An arginine, long and positively charged, sat on a strand of the target, a bacterial response regulator, with aliphatic side chains and a loop aspartate nearby. A nanobody was varied against this protein, each mutant being made from the current lead and compared with it. All structures were computed, and every verdict on binding was a prediction from a modelled interface, not a measurement.

Target sequence: MDSPIALIVEDERDLADIFAMALRSAGFEVETVQSGNAALARLDEIAPDLVVLDLHLPGVGGATILRHIREDARLAATRVIVATADDRTAELLQDQADLVLIKPVSLNQLRDLSTRLGSTTSPNRDEGAGDNAPRAEA

Starting nanobody, numbered sequentially rather than by an antibody scheme: QVQLQESGGGLVQPGGSLRLSCAASGSISDIKRMGWYRQPPGKQREWVATISKTGYTTYADSVKGRFAISRDNAKNTVYLQMNDLKPEDTAVYYCNAITLFGQSWGQGTQVTVSS

A model of the two together, with the target as the first chain:
């Protein structure tokens, strides 16, 4: 099946599990990484449709990961939701993130957003062969 | 819903220049970023350039230094200035707008680089 893919970047295991549950219930196939270095490595291997990104990560910080995504041709359509407790960092990143959520994040809010994102997002993994130019629309 | 209308394609000799335009209408306040993709003959569609709401730009390696994306917020229009055009730049160019919950595409405009 071509379910949309979500990558969760969050070093707190319990929170990552909560995010994964919400995204799976919204129809995503979900992967979780717990460090910035692991996130960069995985992003070189897959093109997720959605990244849920905590800014406070061991190693490579969340801002660096967001910049990496925005500079990578394979990831140009990837949606990024930043989850953070830090209002000031959130304001600085608002131009590059698709949405910034201030912690604590409601499970229902994340599930509802993810359902809408899953229903309107094309899988990035098939970006060329199966993605037609706009049709001659009547 | 966001509607996109491209213009500016055409036939140009190698080394020449073209400027593509993409006018956005509809729910334009929902747009997070706009960009250009292209589909060369017989090949898969590929990303070319992206510009954010505040003007931050990124480019595919194959066009860096030759192409420049820009925007005119008053006209809700994004431009792609294409300089030093090469035969491999021949493609249908598509404008794209990404919102949080979706994306929109233009109809495409043909660029042909040929002597």
């Amino acid at each position: 099946m071509d379910s949309p893919i979500a990558l969760i970047v969050e070093d707190e295991r319990d929170l990552a599990d909560i995010f994964a549950m919400a995204l799976r219930s919204a129809g995503f196939e979900v992967e979780t990484v717990q460090s910035g270095n692991a996130a960069l490595a995985r992003l070189d291997e897959i093109a997720p449709d959605l990244v849920v990104l905590d800014l406070h990560l061991p190693g490579v910080g969340g801002a660096t990961i967001l910049r990496h995504i925005r500079e990578d041709a394979r990831l140009a359509a990837t949606r990024v939701i930043v989850a953070t407790a830090d209002d000031r960092t959130a304001e600085l990143l608002q131009d590059q993130a698709d949405l910034v959520l201030i912690k604590p994040v409601s499970l229902n809010q994340l599930r509802d957003l993810s359902t809408r994102l899953g229903s309107t997002t094309s899988p990035n993994r098939d970006e060329g062969a199966g993605d037609n130019a706009p049709r001659a629309e009547a | 819903q966001v509607q996109l209308q491209e213009s500016g394609g055409g036939l140009v000799q190698p080394g020449g220049s073209l400027r593509l335009s993409c006018a956005a209408s509809g729910s334009i306040s929902d747009i997070k970023r706009m960009g250009w993709y292209r589909q060369p003959p017989g090949k898969q569609r590929e990303w070319v350039a992206t510009i954010s709401k505040t003007g931050y730009t990124t480019y595919a390696d194959s066009v860096k230094g030759r192409f420049a994306i820009s925007r005119d917020n008053a006209k809700n229009t994004v431009y792609l200035q294409m300089n030093d055009l090469k035969p491999e730049d021949t493609a249908v160019y598509y404008c794209n707008a990404i919102t949080l919950f979706g994306q929109s595409w233009g109809q495409g405009t043909q660029v042909t680089v040929s002597s």

The p.Arg33Met mutant, altered in CDR1, was predicted to bind less tightly than the starting design. A charged side chain became a neutral one, but neither molecule could be placed reliably on the target, so no contact explained the loss.

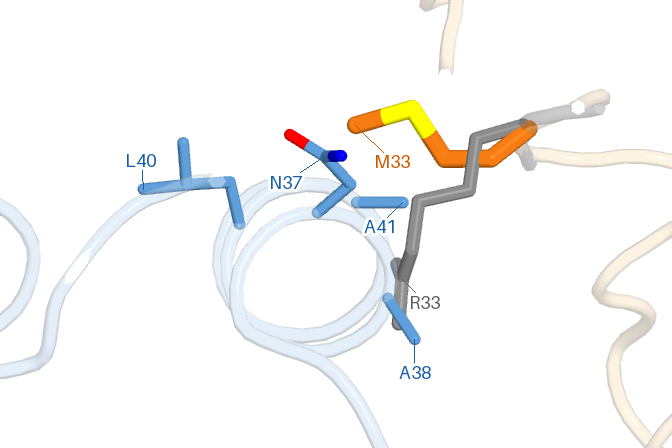
Binder p.Arg33Met, with the old binder laid onto the new pose, showing the old side chain in gray, the new in orange, and target Asn37, Ala38, Leu40 and Ala41 in blue. Dashes in these pictures mark polar contacts in a single prediction; the text counts only contacts that most of the models share.

In CDR1, p.Lys32Thr improved predicted binding. A well-defined complex emerged, with the new threonine hydrogen-bonded to target Asp98 and resting against it. A short hydroxyl side chain probably fitted there better than a long lysine, despite lysine's complementary charge. This mutant became the current lead.

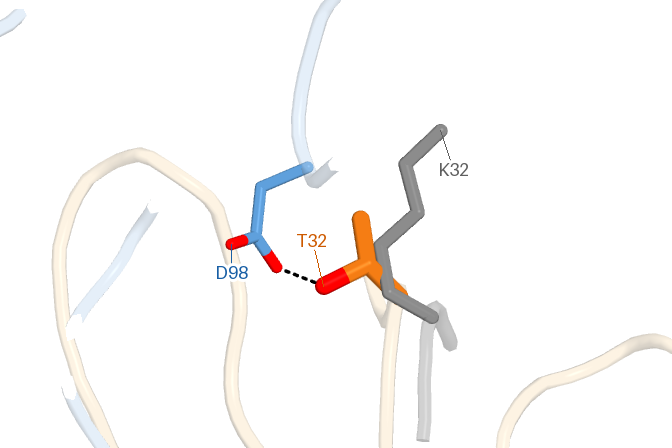
Binder p.Lys32Thr with target Asp98.

For p.Arg33Ser, the prediction was that binding went sharply down. Binder Arg33 had formed a salt bridge with target Asp98 and hydrogen bonds to the backbone of Ala76 and Thr78, while lying against the like-charged Arg70. Serine was presumably too short to span these partners, and no dependable pose remained.

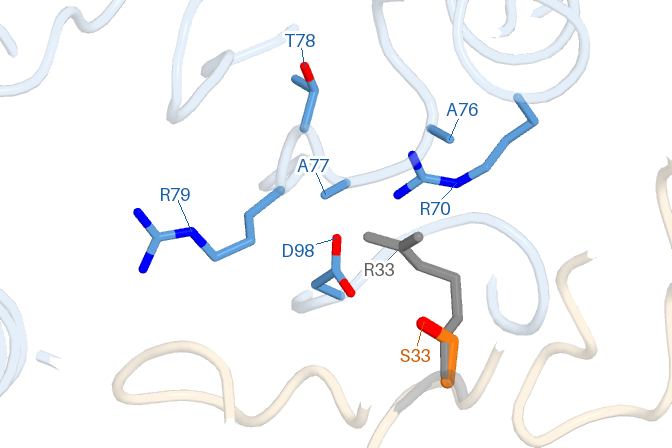
Binder p.Arg33Ser, laid onto the earlier pose, with target Arg70, Ala76, Thr78 and Asp98.

In the mutant combining p.Ser52Tyr in CDR2 and p.Leu100Asp in CDR3, the modelled hold on the target was far weaker. Binder Ser52 had only grazed target Asp95, whereas binder Leu100 had packed against target Ile81 and Leu99, its backbone hydrogen-bonded to Arg79. A carboxylate would suit that nonpolar patch poorly, although the bulky tyrosine may also have contributed.

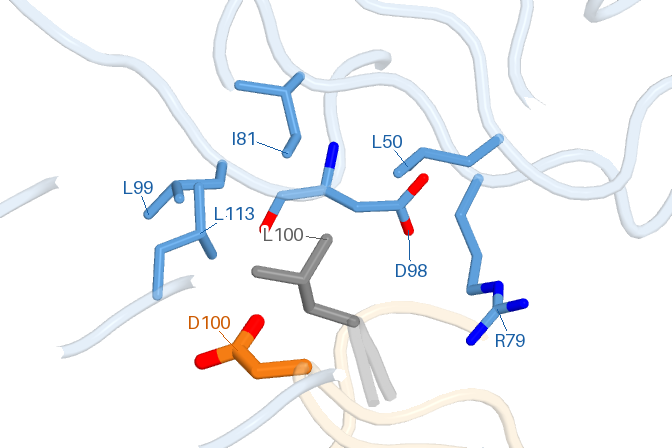
Binder p.Leu100Asp, laid onto the earlier pose, with target Arg79, Ile81 and Leu99.

Together, p.Thr32Asn and p.Leu100Phe weakened predicted affinity. The binder's placement became uncertain. Asparagine may have missed threonine's hydrogen bond to target Asp98, or the rigid ring may have fitted target Ile81 and Leu99 less well than leucine had.

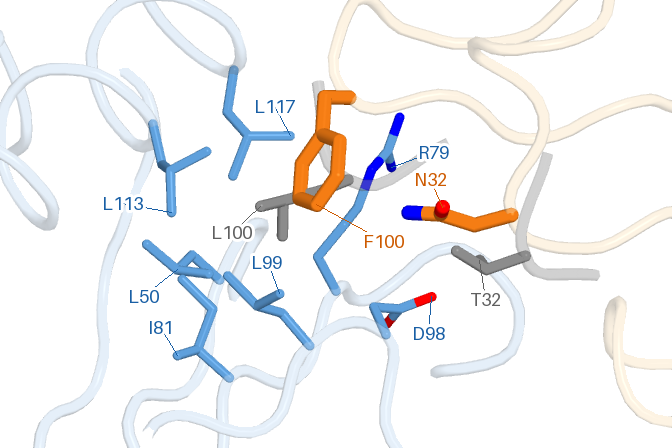
Binder p.Leu100Phe and p.Thr32Asn with target Ile81, Asp98 and Leu99.

For p.Arg33Ser with p.Tyr56Asn, binding was expected to fall steeply. The binder lost both its arginine's polar network and the CDR2 ring that had rested on target Gln96. Since p.Arg33Ser alone had been very costly, little could be inferred about the asparagine.

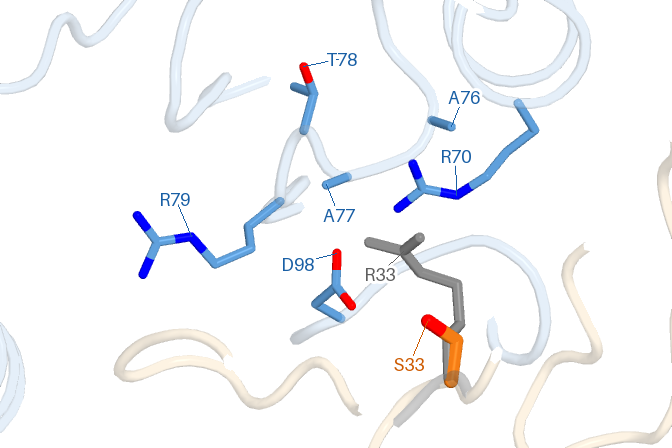
Binder p.Arg33Ser, laid onto the earlier pose, with target Arg70, Ala76, Thr78 and Asp98.

The mutant carrying p.Tyr56Phe and p.Phe101Val was predicted to bind more tightly than the current lead. Binder Phe56 still lay against target Gln96, suggesting that the hydroxyl was dispensable. In CDR3, Val101 kept the packing against target Arg116 and Leu117 and extended it to Thr120, while its backbone hydrogen bond moved from Thr120 to Arg79. The smaller side chain may have let the loop settle beside the strand, but neither mutation was tested alone. Both were retained.

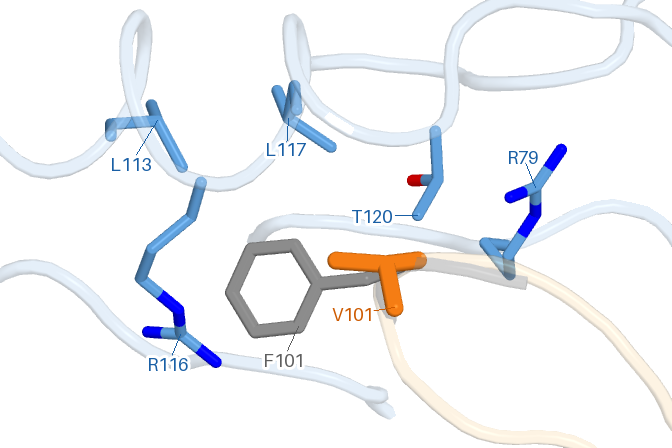
Binder p.Phe101Val with target Arg79, Arg116, Leu117 and Thr120.

The combination of p.Arg33Phe, p.Thr99Arg and p.Gln103Ala greatly weakened predicted binding. In CDR3, Thr99 had only brushed target Arg79, and Gln103 had skimmed target Ala77 and Asn124. Losing the salt bridge to target Asp98 was a plausible cause, perhaps compounded by a new positive charge near Arg79.

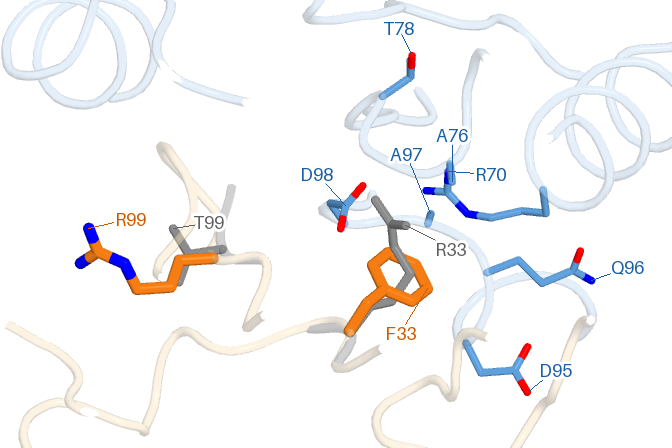
Binder p.Arg33Phe and p.Thr99Arg, laid onto the earlier pose, with target Arg70, Thr78 and Asp98.

For p.Arg33Tyr with p.Phe56Lys, the computed verdict was that binding went far down. No credible complex was found. Tyrosine could donate a hydrogen bond but could not replace arginine's charge opposite target Asp98, and lysine removed the ring from target Gln96. Either change might have mattered.

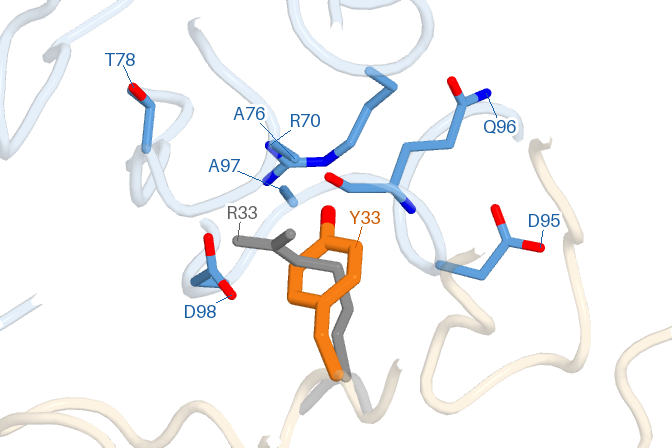
Binder p.Arg33Tyr, laid onto the earlier pose, with target Arg70, Gln96 and Asp98.

In the p.Gln103Lys mutant, the binder's predicted hold was much weaker. The lysine kept a faint contact with target Ala77 and lost that with Asn124, and the pose shifted. Such marginal contacts hardly explained the size of the loss, though repulsion from target Arg79 was possible.

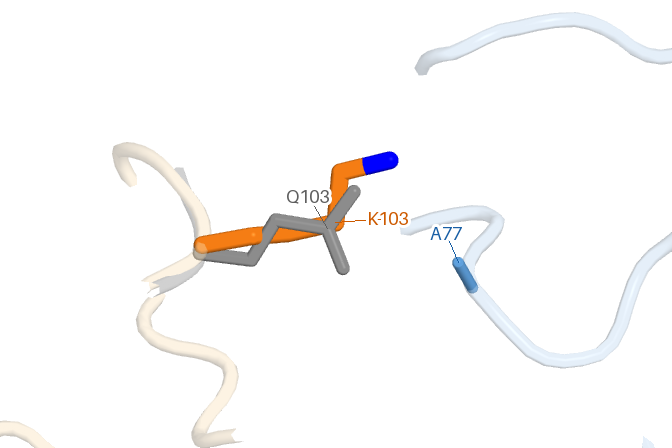
Binder p.Gln103Lys, with the old binder laid onto the new pose, beside target Ala77.

The pair p.Thr54Lys and p.Ile98Leu improved computed affinity. In CDR2, Thr54 had hydrogen-bonded to target Asp95; the lysine bonded to Gln94 instead and lay against both, perhaps helped by the aspartate's charge. In CDR3, residue 98 moved its packing from target Arg79 to Ala77. As the pose shifted, binder Ser52 gained a hydrogen bond to the backbone of target Asp95, and the backbone of binder Thr99 gained one to target Arg79. The two mutations, whose contributions could not be separated, were carried forward.

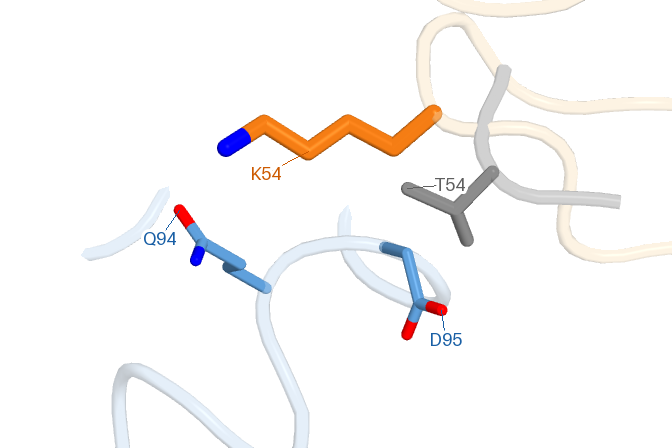
Binder p.Thr54Lys with target Gln94 and Asp95.

For p.Gly102Asp in CDR3, binding was expected to rise. Glycine had scarcely reached target Arg79, whereas the aspartate hydrogen-bonded to it through its backbone and packed against target Thr120. A negative charge may have suited this arginine-bearing surface, although no salt bridge appeared. The mutation joined the current lead.

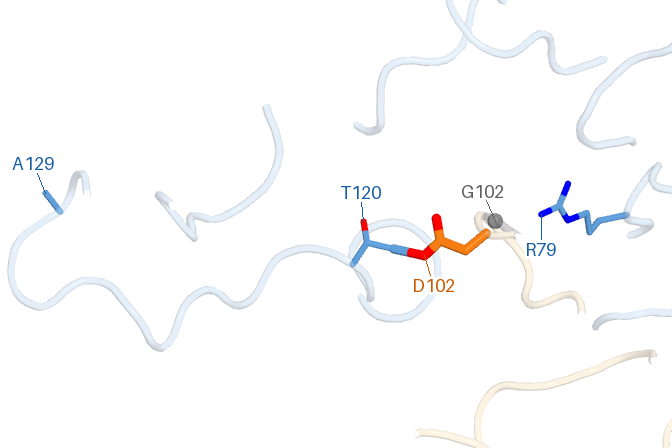
Binder p.Gly102Asp with target Arg79, Thr120 and Ala129.

The p.Leu98Glu mutant was predicted to bind far less tightly than the current lead. Binder Leu98 had rested on target Ala77, but with glutamate in its place the pose became unreliable. The alanine's methyl group probably offered a carboxylate no compensation for lost water.

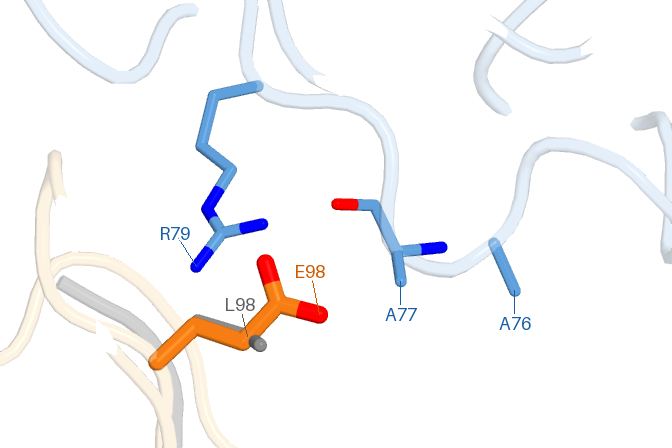
Binder p.Leu98Glu, laid onto the earlier pose, with target Ala76, Ala77 and Arg79.

The combination of p.Lys53Asn, p.Val101Ile and p.Gln103Thr improved predicted binding. Residue 53 in CDR2 made no lasting contact in either form, and binder Ile101 lay on target Leu117 as valine had. Binder Thr103 turned a glancing contact with target Arg79 into a hydrogen bond, and binder Leu98 gained packing against the same arginine. These additions offered a likely explanation, though no single mutation was isolated. All three were kept.

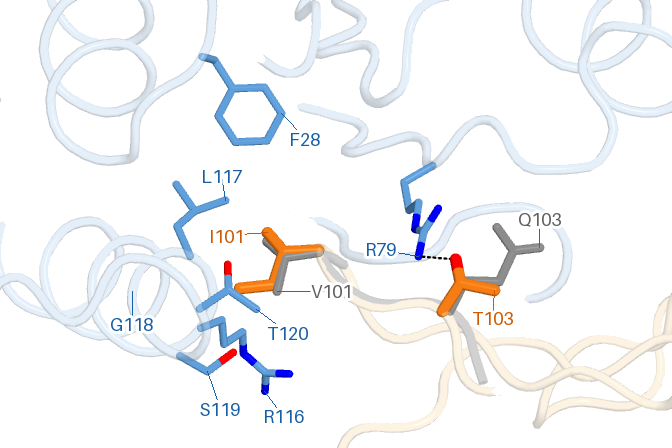
Binder p.Val101Ile and p.Gln103Thr with target Arg79, Arg116 and Leu117.

For p.Leu100Gln, predicted binding was sharply down. Binder Leu100 had by then packed against target Arg79 and Arg116, presumably along their aliphatic stems, with its backbone bonded to Arg79. Glutamine, similar in size but polar, gave no settled complex.

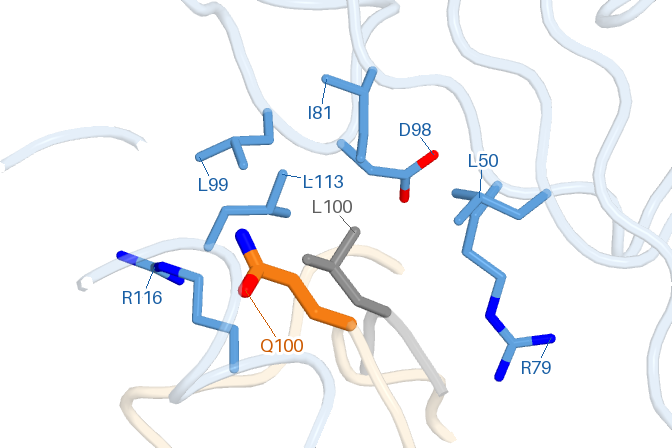
Binder p.Leu100Gln, laid onto the earlier pose, with target Arg79, Ile81 and Arg116.

In the p.Leu98Ala mutant, the modelled hold was weaker. Leucine had covered target Ala77 and Arg79, whereas alanine only just reached Arg79, and binder Arg33 lost its packing against target Arg70. A methyl group seemed too small to support the interface.

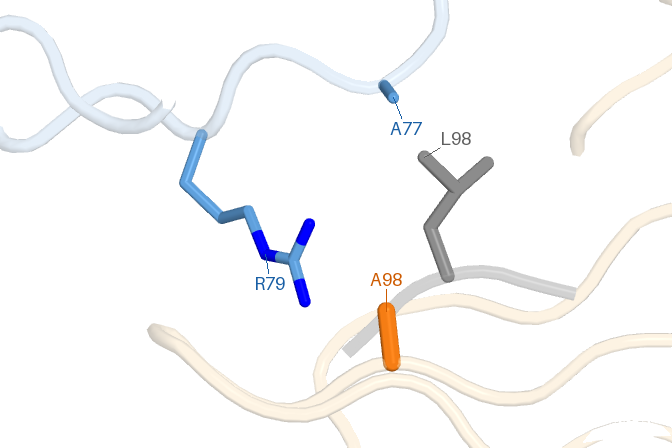
Binder p.Leu98Ala with target Ala77 and Arg79.

Together, p.Leu98Lys and p.Leu100Val greatly weakened predicted affinity. No reliable pose survived. Lysine may have been repelled by target Arg79, and the shorter valine may have failed to span target Arg79 and Arg116.

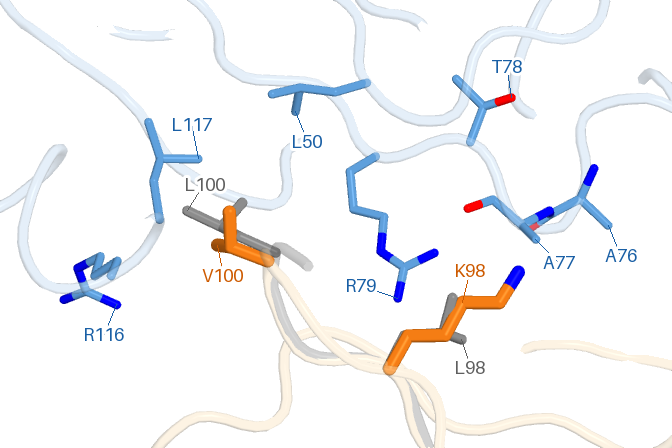
Binder p.Leu100Val and p.Leu98Lys, laid onto the earlier pose, with target Ala77, Arg79 and Arg116.

The best design carried p.Lys32Thr, p.Lys53Asn, p.Thr54Lys, p.Tyr56Phe, p.Ile98Leu, p.Phe101Ile, p.Gly102Asp and p.Gln103Thr. It had a confidently modelled interface and was predicted to bind far better than the start.

Final sequence: QVQLQESGGGLVQPGGSLRLSCAASGSISDITRMGWYRQPPGKQREWVATISNKGFTTYADSVKGRFAISRDNAKNTVYLQMNDLKPEDTAVYYCNALTLIDTSWGQGTQVTVSS

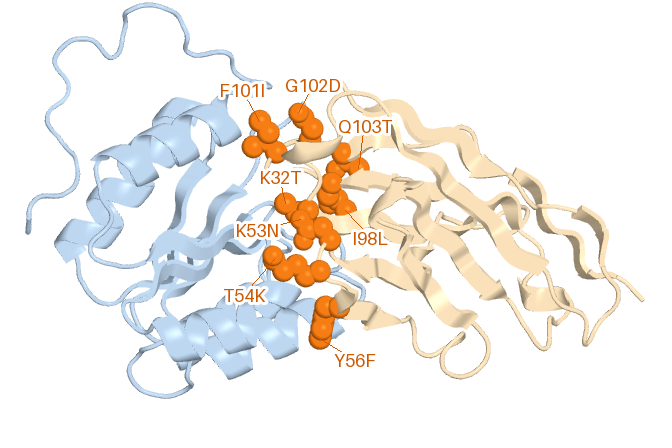
The final complex, with the target pale blue, the binder pale orange and side chains differing from the start as orange spheres.

The predictions favored a binder that met target Asp98 with threonine at position 32 and arginine at 33. In CDR2, they favored Ser52 and Lys54 beside target Asp95, and an aromatic ring at 56 against target Arg70, Asp95 and Gln96. In CDR3, they favored leucines at 98 and 100, a branched aliphatic residue at 101 against target Leu117, and hydrogen bonds to target Arg79 from binder Thr103 and the backbones of Thr99, Leu100 and Asp102. They disfavored every mutant that replaced binder Arg33 or Leu100, a charged or very small residue at 98, and lysine at 103, though some of these preferences rested on mutations tested only in combination.